Nanobody variants against Acinetobacter ThiS

The target, thiamine biosynthesis protein ThiS: MSEINIQIEAYGGVTRFLPAETIHLKVENPIQVEQVLNQLIKKHPQAEQAVSLCACAIGENIISRQNTIDLDCTLVLLSPVAGG

The starting nanobody (VHH): QVQLVESGGGLVQAGGSLRLSCAASGFTSSRVLMNWFRRAPGKEREFVAAIFGRKGITFYTDSVQGRFTISRDHAKNTVSLQMNSLRPEDTAVYYCAASPPGRLDGAGYWGQGTRVTVSA

Structure prediction before any mutation:
Amino acid sequence: MSEINIQIEAYGGVTRFLPAETIHLKVENPIQVEQVLNQLIKKHPQAEQAVSLCACAIGENIISRQNTIDLDCTLVLLSPVAGG
Amino acid sequence: QVQLVESGGGLVQAGGSLRLSCAASGFTSSRVLMNWFRRAPGKEREFVAAIFGRKGITFYTDSVQGRFTISRDHAKNTVSLQMNSLRPEDTAVYYCAASPPGRLDGAGYWGQGTRVTVSA
């Protein structure tokens, strides 16, 4: 019934394909991480390959793309620095 | 301004160990992806290892997995790379790099590098 706000924080090479300012996605509650990433890619299609290779985290914990999100949070995308 | 200074490089025999250190300044937050890269003679720079966050989420390239350990000391604002079971193909200049959030070009800040030579 409600929506939640997911903030995206990206690190490393994936940032080449995303805007500099903080990305906020309003999404259904609950939602799987994979579906949040699909919405991100829909808004930024050029990032698709880089996003598909990222590790995902909430807080300091790695999470799988099948995990369910049911509250506002920051989804962290981690990729190596460009050049490798 | 961000500064990264590597140290700990040297000459070591195959099978030996070295510990590299990267002193960082100009950061006020632990939310930075810290990386080690290396450049072997005649080759492009390649990713070695990275660490993120206060608890330390770590990543390694396949060829160093199980031999190298990246760690971070938040109090000293340093990142270390413990290199065990060294092989001649690990010979390279090793670079520390930092990726703060929100960089458009995907580039990080880079140190000057520290040379590691592994003799047969």
């Amino acid at each position: 019934m409600s929506e939640i706000n997911i903030q995206i924080e990206a690190y490393g090479g994936v940032t080449r394909f995303l805007p500099a300012e903080t990305i906020h996605l309003k999404v259904e509650n609950p939602i799987q991480v994979e579906q949040v990433l699909n919405q991100l890619i829909k808004k930024h299609p050029q990032a698709e390959q880089a996003v598909s290779l990222c590790a995902c985290a909430i807080g300091e914990n790695i999470i799988s793309r099948q995990n369910t999100i049911d509250l506002d949070c920051t989804l962290v995308l981690l990729s190596p620095v460009a050049g490798g | 301004q961000v500064q990264l200074v590597e140290s700990g490089g040297g000459l070591v025999q195959a099978g030996g160990s070295l510990r590299l250190s990267c002193a960082a300044s100009g950061f006020t937050s632990s939310r930075v992806l810290m990386n080690w890269f290396r450049r072997a003679p005649g080759k492009e720079r390649e990713f070695v290892a990275a660490i993120f966050g206060r608890k330390g989420i770590t990543f390694y390239t396949d060829s160093v997995q199980g031999r190298f350990t990246i760690s971070r000391d938040h109090a000293k604002n340093t990142v270390s790379l413990q290199m065990n079971s060294l092989r001649p193909e690990d010979t390279a200049v090793y670079y520390c790099a930092a990726s703060p959030p929100g960089r458009l070009d995907g580039a990080g800040y880079w140190g000057q590098g520290t040379r590691v030579t592994v003799s047969a």

The site lay across the strands of ThiS, where Tyr11, Ile62, Val76 and Leu78 formed a largely hydrophobic surface flanked by the acidic Glu9 and Glu60. It extended to a helix bearing Thr15 and to the C-terminal tail around Pro80. All structures and effects on binding here are a prediction model's estimates, presumably reasonable but not measured. Residues are numbered sequentially along each chain, not by an antibody scheme. Each variant was built on and compared with the best design so far, called the reference.

F52W enlarged a CDR2 phenylalanine that rested against the target's Tyr11, Val76 and Leu78. The change was predicted to strengthen binding, and this variant became the reference. Trp52 kept those contacts and added a hydrogen bond to Tyr11, while the binder's Arg31 gained a backbone hydrogen bond with that tyrosine. The broader indole probably covered the hydrophobic patch more fully.

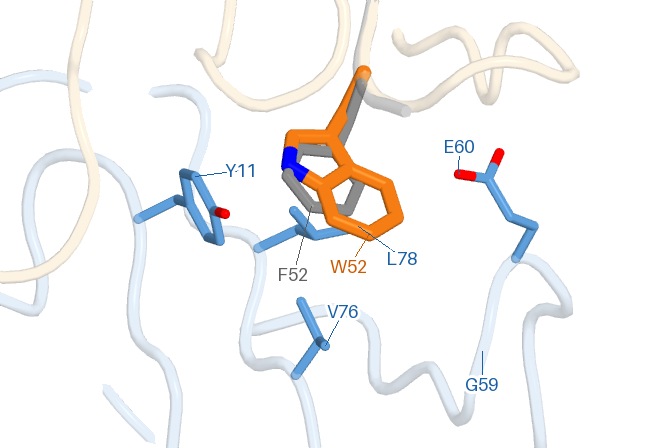
F52W, with the old side chain gray, the new one orange, and target residues including Tyr11, Val76 and Leu78 blue. These views use one predicted model apiece and draw its polar contacts as dashes; the text counts only contacts that most of the models share.

L104R put a charge in CDR3, at a leucine with no consistent target contact in the reference. Predicted binding was essentially unchanged, and the leucine stayed. Arg104 reached the target's Ala20, but that contact apparently added little.

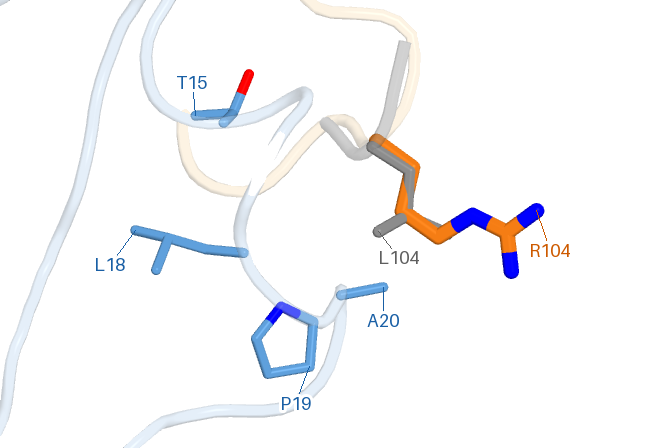
L104R near the target's Thr15, Leu18, Pro19 and Ala20.

R54H and K55Y replaced two basic CDR2 residues that made backbone hydrogen bonds with the target's Glu60, the lysine also lying against it. The pair was predicted to weaken binding. Those contacts all survived, so the cost may have come from losing positive charge beside the glutamate.

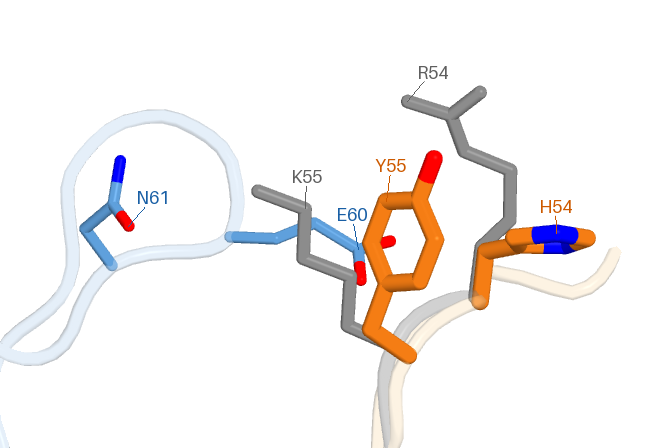
R54H and K55Y beside the target's Glu60 and Asn61.

In CDR3, R103H changed an arginine that grazed the target's Thr15 and Arg16, and A107D an alanine with no lasting contact. Together they left predicted binding about the same and were not kept. His103 only brushed the target's Ala20 and Asp107 found no partner, suggesting that neither contributed much.

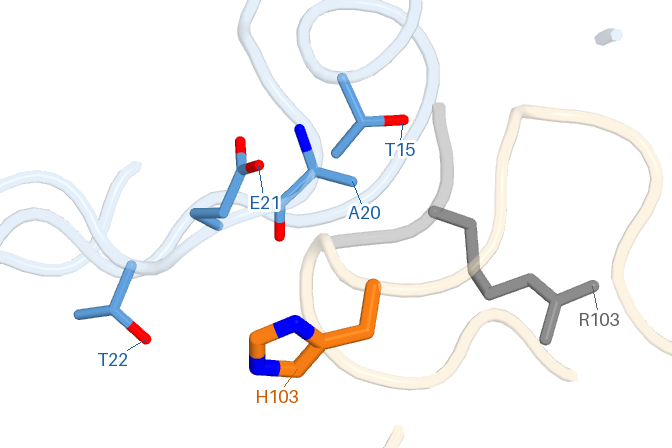
R103H with the target's Thr15, Ala20, Glu21 and Thr22.

P100L and R103G altered a proline in light contact with the target's Tyr11 and the same peripheral arginine. This variant was predicted to strengthen binding, and both changes were carried forward. The new residues made only glancing contacts, but the binder's Ser99 gained a hydrogen bond to the backbone of the target's Gly12. Hydrogen bonds from the binder's Trp52 and Gly102 to the target's Tyr11 and Ala10, respectively, disappeared. CDR3 may have settled into a better shape, though neither change can be credited alone.

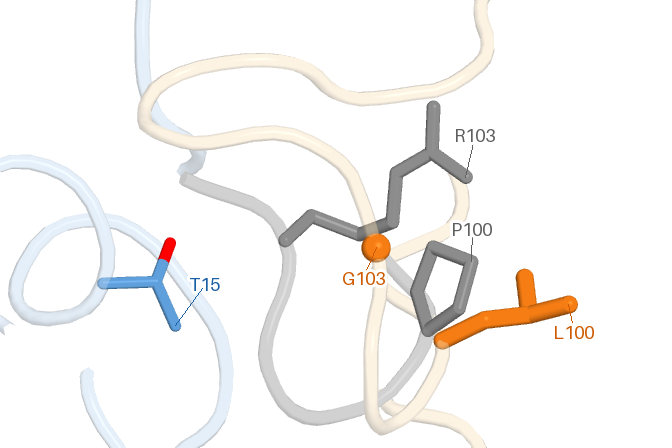
P100L and R103G with the target's Thr15.

L100V and G106M came next, at binder residues that skimmed the target's Tyr11 and its Thr15 and Arg16, respectively. Binding was predicted to weaken. Both replacements stayed marginal, while the binder's Arg31 and Ser99 lost their hydrogen bonds with the target's Tyr11 and Gly12. Branching near the backbone or bulk in place of glycine could have distorted the loop.

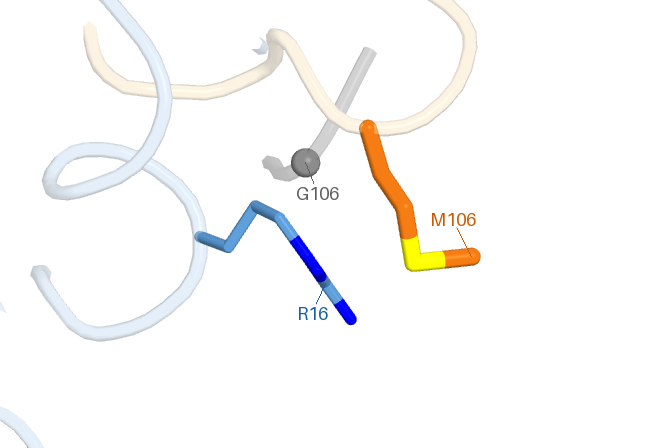
G106M near the target's Arg16.

V32N made a CDR1 residue polar where it had only faint contact with the target's Tyr11. It was predicted to weaken binding greatly. Asn32 made much the same contact, but the binder's Ser99 lost its bond to the target's Gly12. The valine may have supported the binding loops, since its direct contacts do not explain so large an effect.

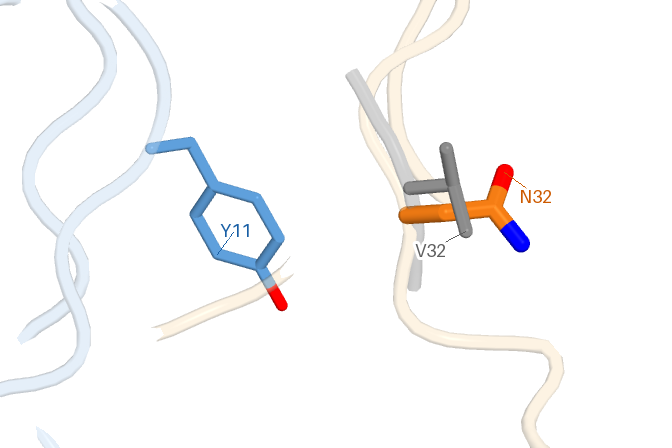
V32N beside the target's Tyr11.

R31F removed the arginine that formed a salt bridge with the target's Glu9 and a backbone hydrogen bond with Tyr11, while N35W enlarged a residue just touching the target's Pro80. The prediction was for much weaker binding. The variant could not be placed reliably on ThiS, leaving lost charge pairing and crowding by tryptophan as possible causes.

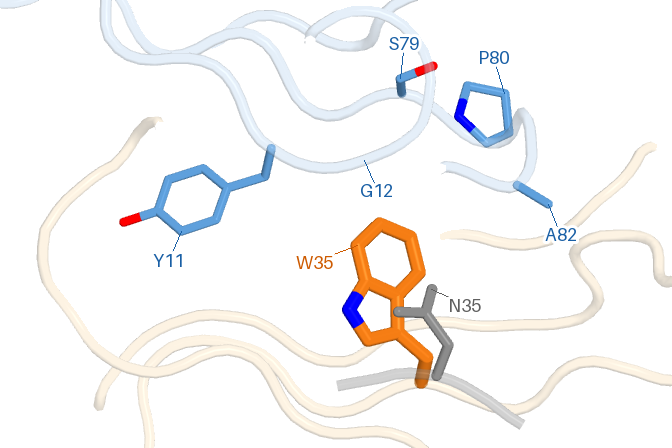
N35W among the target's Tyr11, Gly12, Ser79 and Pro80.

S29T changed a serine without a regular target partner, and W52F restored phenylalanine over the target's Tyr11, Val76 and Leu78. Together they were predicted to weaken binding sharply. Phe52 met the same residues, but the binder's Arg31 lost both its salt bridge and its backbone hydrogen bond. This agreed with the earlier preference for tryptophan, which may help position Arg31, although Thr29 could have contributed.

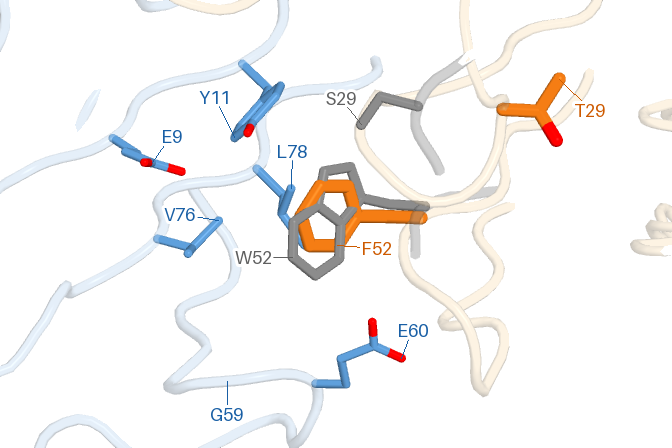
S29T and W52F with the target's Glu9, Tyr11, Val76 and Leu78.

W52D and G53N replaced that same tryptophan on the hydrophobic patch and the neighboring glycine, which grazed the target's Glu60. Predicted binding weakened severely, and no dependable arrangement of the complex emerged. Aspartate would plausibly suit a nonpolar surface between two glutamates poorly, and losing the glycine may have added strain.

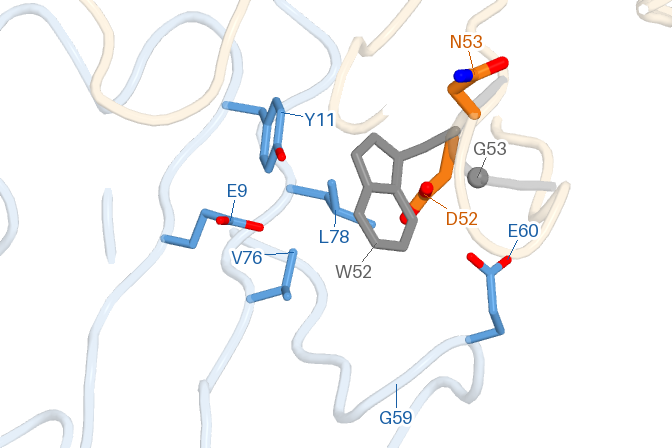
W52D and G53N laid onto the earlier design's pose, with the target's Tyr11, Glu60, Val76 and Leu78.

S99A removed the hydroxyl from the serine bonded to the target's Gly12 backbone, and D105G removed a side chain loosely touching the target's Thr15 and Arg16. The combination was predicted to weaken binding. Ala99 kept only light contact and Gly105 had none that persisted. The missing serine bond was a likely cost, even though the binder's Gly102 regained its backbone bond with the target's Ala10.

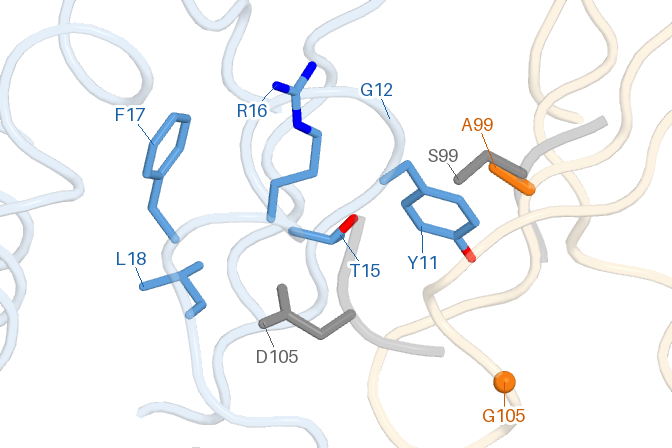
S99A and D105G with the target's Tyr11, Gly12, Thr15 and Arg16.

R31W and L100F put aromatic rings in place of the arginine paired with the target's Glu9 and the leucine skirting its Tyr11. A large weakening of binding was predicted. Neither ring made substantial contact, and the interactions of the binder's Arg31 were lost along with the Ser99 hydrogen bond. A new salt bridge from the binder's Arg54 to the target's Glu60 evidently did not compensate.

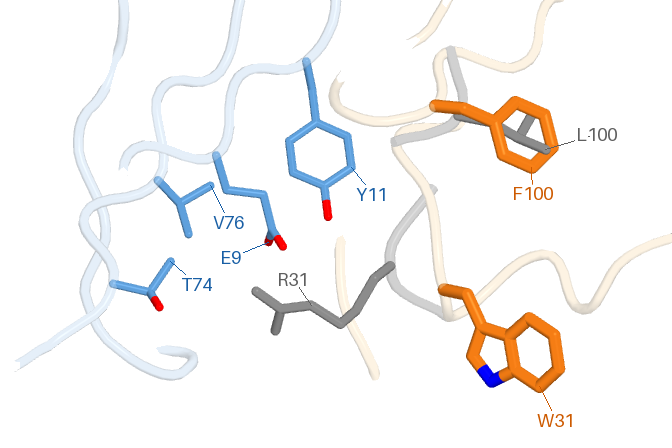
R31W and L100F with the target's Glu9, Tyr11, Thr74 and Val76.

G53A added a methyl group to the CDR2 glycine at the edge of the target's Glu60. It was predicted to weaken binding markedly. Ala53 had no stable contact, the binder's Arg54 and Lys55 lost their backbone hydrogen bonds with Glu60, and its Ser99 bond also disappeared. Glycine permits backbone angles that other residues resist, and this loop probably relied on them.

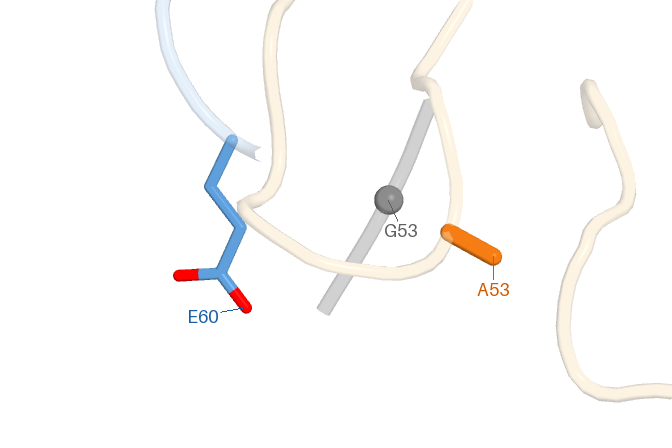
G53A beside the target's Glu60.

G106Q gave a side chain to the CDR3 glycine that lightly met the target's Thr15 and Arg16. The change was predicted to weaken binding. Gln106 merely brushed Thr15, and the binder's Phe59 lost contact with the target's Pro80. As with the methionine-containing variant, a long side chain here may have shifted how the binder sat.

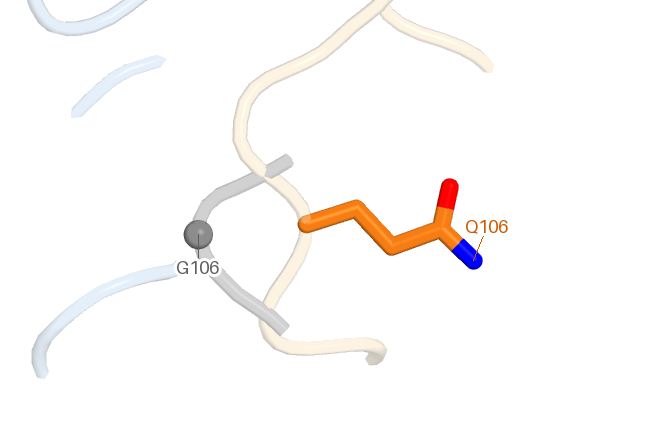
G106Q, with the old binder laid onto the new pose and no target residue close enough to draw.

L33S exchanged a CDR1 leucine lying against the target's Tyr11 for a small polar residue. Binding was predicted to weaken drastically, and the modelled placement was too uncertain to assign contacts. Serine presumably could not supply the nonpolar surface that the tyrosine ring had rested on.

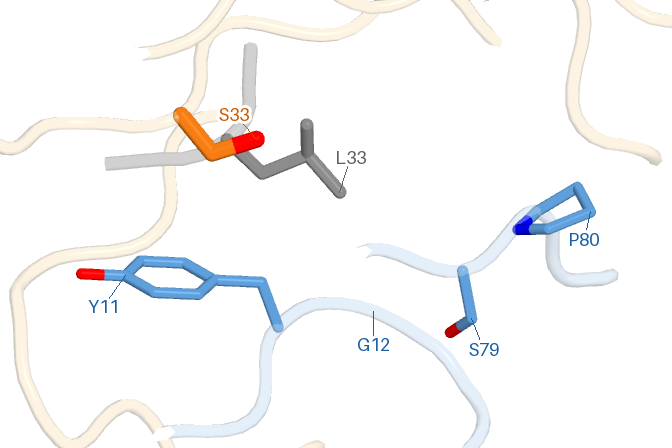
L33S among the target's Tyr11, Gly12, Ser79 and Pro80.

L33I reshaped that same contact with Tyr11, while I57D put an acid where isoleucine had nestled against the target's Ile62 and Leu78. These changes were predicted to weaken binding greatly, again without a trustworthy complex. Burying a charge against hydrophobic residues seemed the likelier cause, but the two effects were not separated.

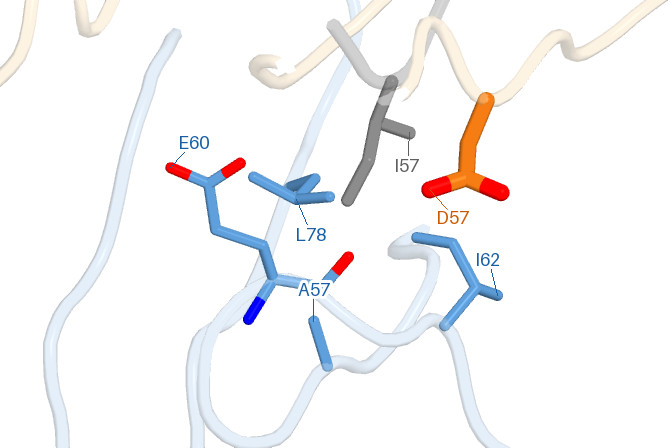
I57D with the target's Ala57, Glu60, Ile62 and Leu78.

R31L changed only the arginine that engaged the target's Glu9 and Tyr11. Predicted binding weakened steeply. Leu31 made slight contact with the target's Tyr11 and Glu60, while the binder's Trp52 and Arg54 gained interactions with Glu60 and Lys55 lost its packing there. Like both aromatic replacements, this pointed to a need for the salt bridge to Glu9.

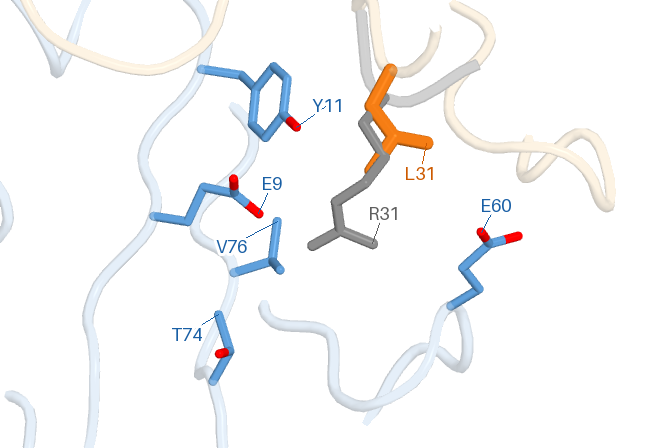
R31L with the target's Glu9, Tyr11 and Glu60.

G103S altered a glycine that grazed the target's Ala20, and A107L enlarged an alanine with no steady partner. The pair was predicted to strengthen binding and was kept in the new reference. Ser103 lightly touched the target's Thr15, while Leu107 settled against Gly83 in its tail. The binder's Leu33 also gained contact with the target's Pro80, and its Asn35 bonded to that proline's backbone. A closer fit to the tail may explain the gain, though neither change was tested alone.

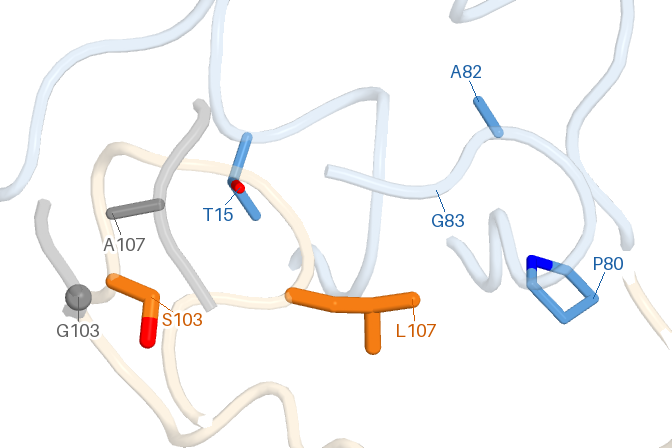
G103S and A107L, with the old binder laid onto the new pose, near the target's Thr15, Pro80 and Gly83.

K55Y replaced the lysine hydrogen-bonded to the target's Glu60 and Asn61, and S99F the serine that lay against its Tyr11 and bonded to Gly12. This variant was predicted to weaken binding by a wide margin. Tyr55 rested on Glu60 and Phe99 on Gly12, without the hydrogen bonds, and the binder's Asn35 and Leu107 lost their holds on the tail. The rings probably traded well-placed polar contacts for disruptive bulk.

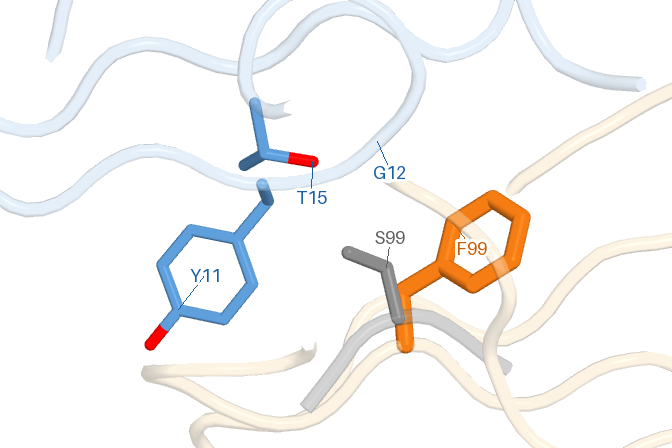
S99F with the target's Tyr11, Gly12 and Thr15.

The best design overall carried F52W, P100L, R103S (by way of glycine) and A107L. It was predicted to bind far more strongly than the start, with moderate confidence in the modelled interface.

Its sequence: QVQLVESGGGLVQAGGSLRLSCAASGFTSSRVLMNWFRRAPGKEREFVAAIWGRKGITFYTDSVQGRFTISRDHAKNTVSLQMNSLRPEDTAVYYCAASLPGSLDGLGYWGQGTRVTVSA

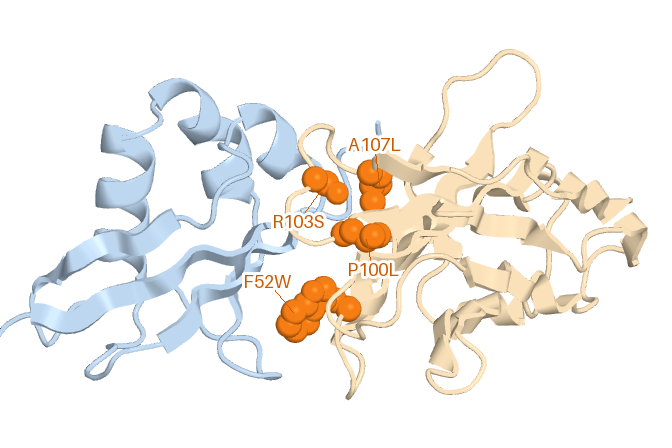
The final complex, with ThiS pale blue, the nanobody pale orange, and side chains that differ from the start as orange spheres.

The predictions favored a binder that covered the ThiS strands with hydrophobic side chains: Leu33 on the target's Tyr11, Trp52 across Tyr11, Val76 and Leu78, and Ile57 and Phe59 around Leu78. At the rim, they favored the binder's Arg31 opposite Glu9, Gly53 followed by basic residues beside Glu60, and a small hydrogen-bonding Ser99 at Gly12. The best design also held the target's tail through Asn35, the framework residues Phe37 and Phe47, and Leu107, although the support for leucine at binder positions 100 and 107 came from paired changes. Binder positions 103 and 104 appeared the most tolerant. The predictions argued against hydrophobic replacements for Arg31, polar or charged residues at 32, 33, 52 and 57, aromatic bulk at 55 and 99, and added side chains at Gly53 or Gly106.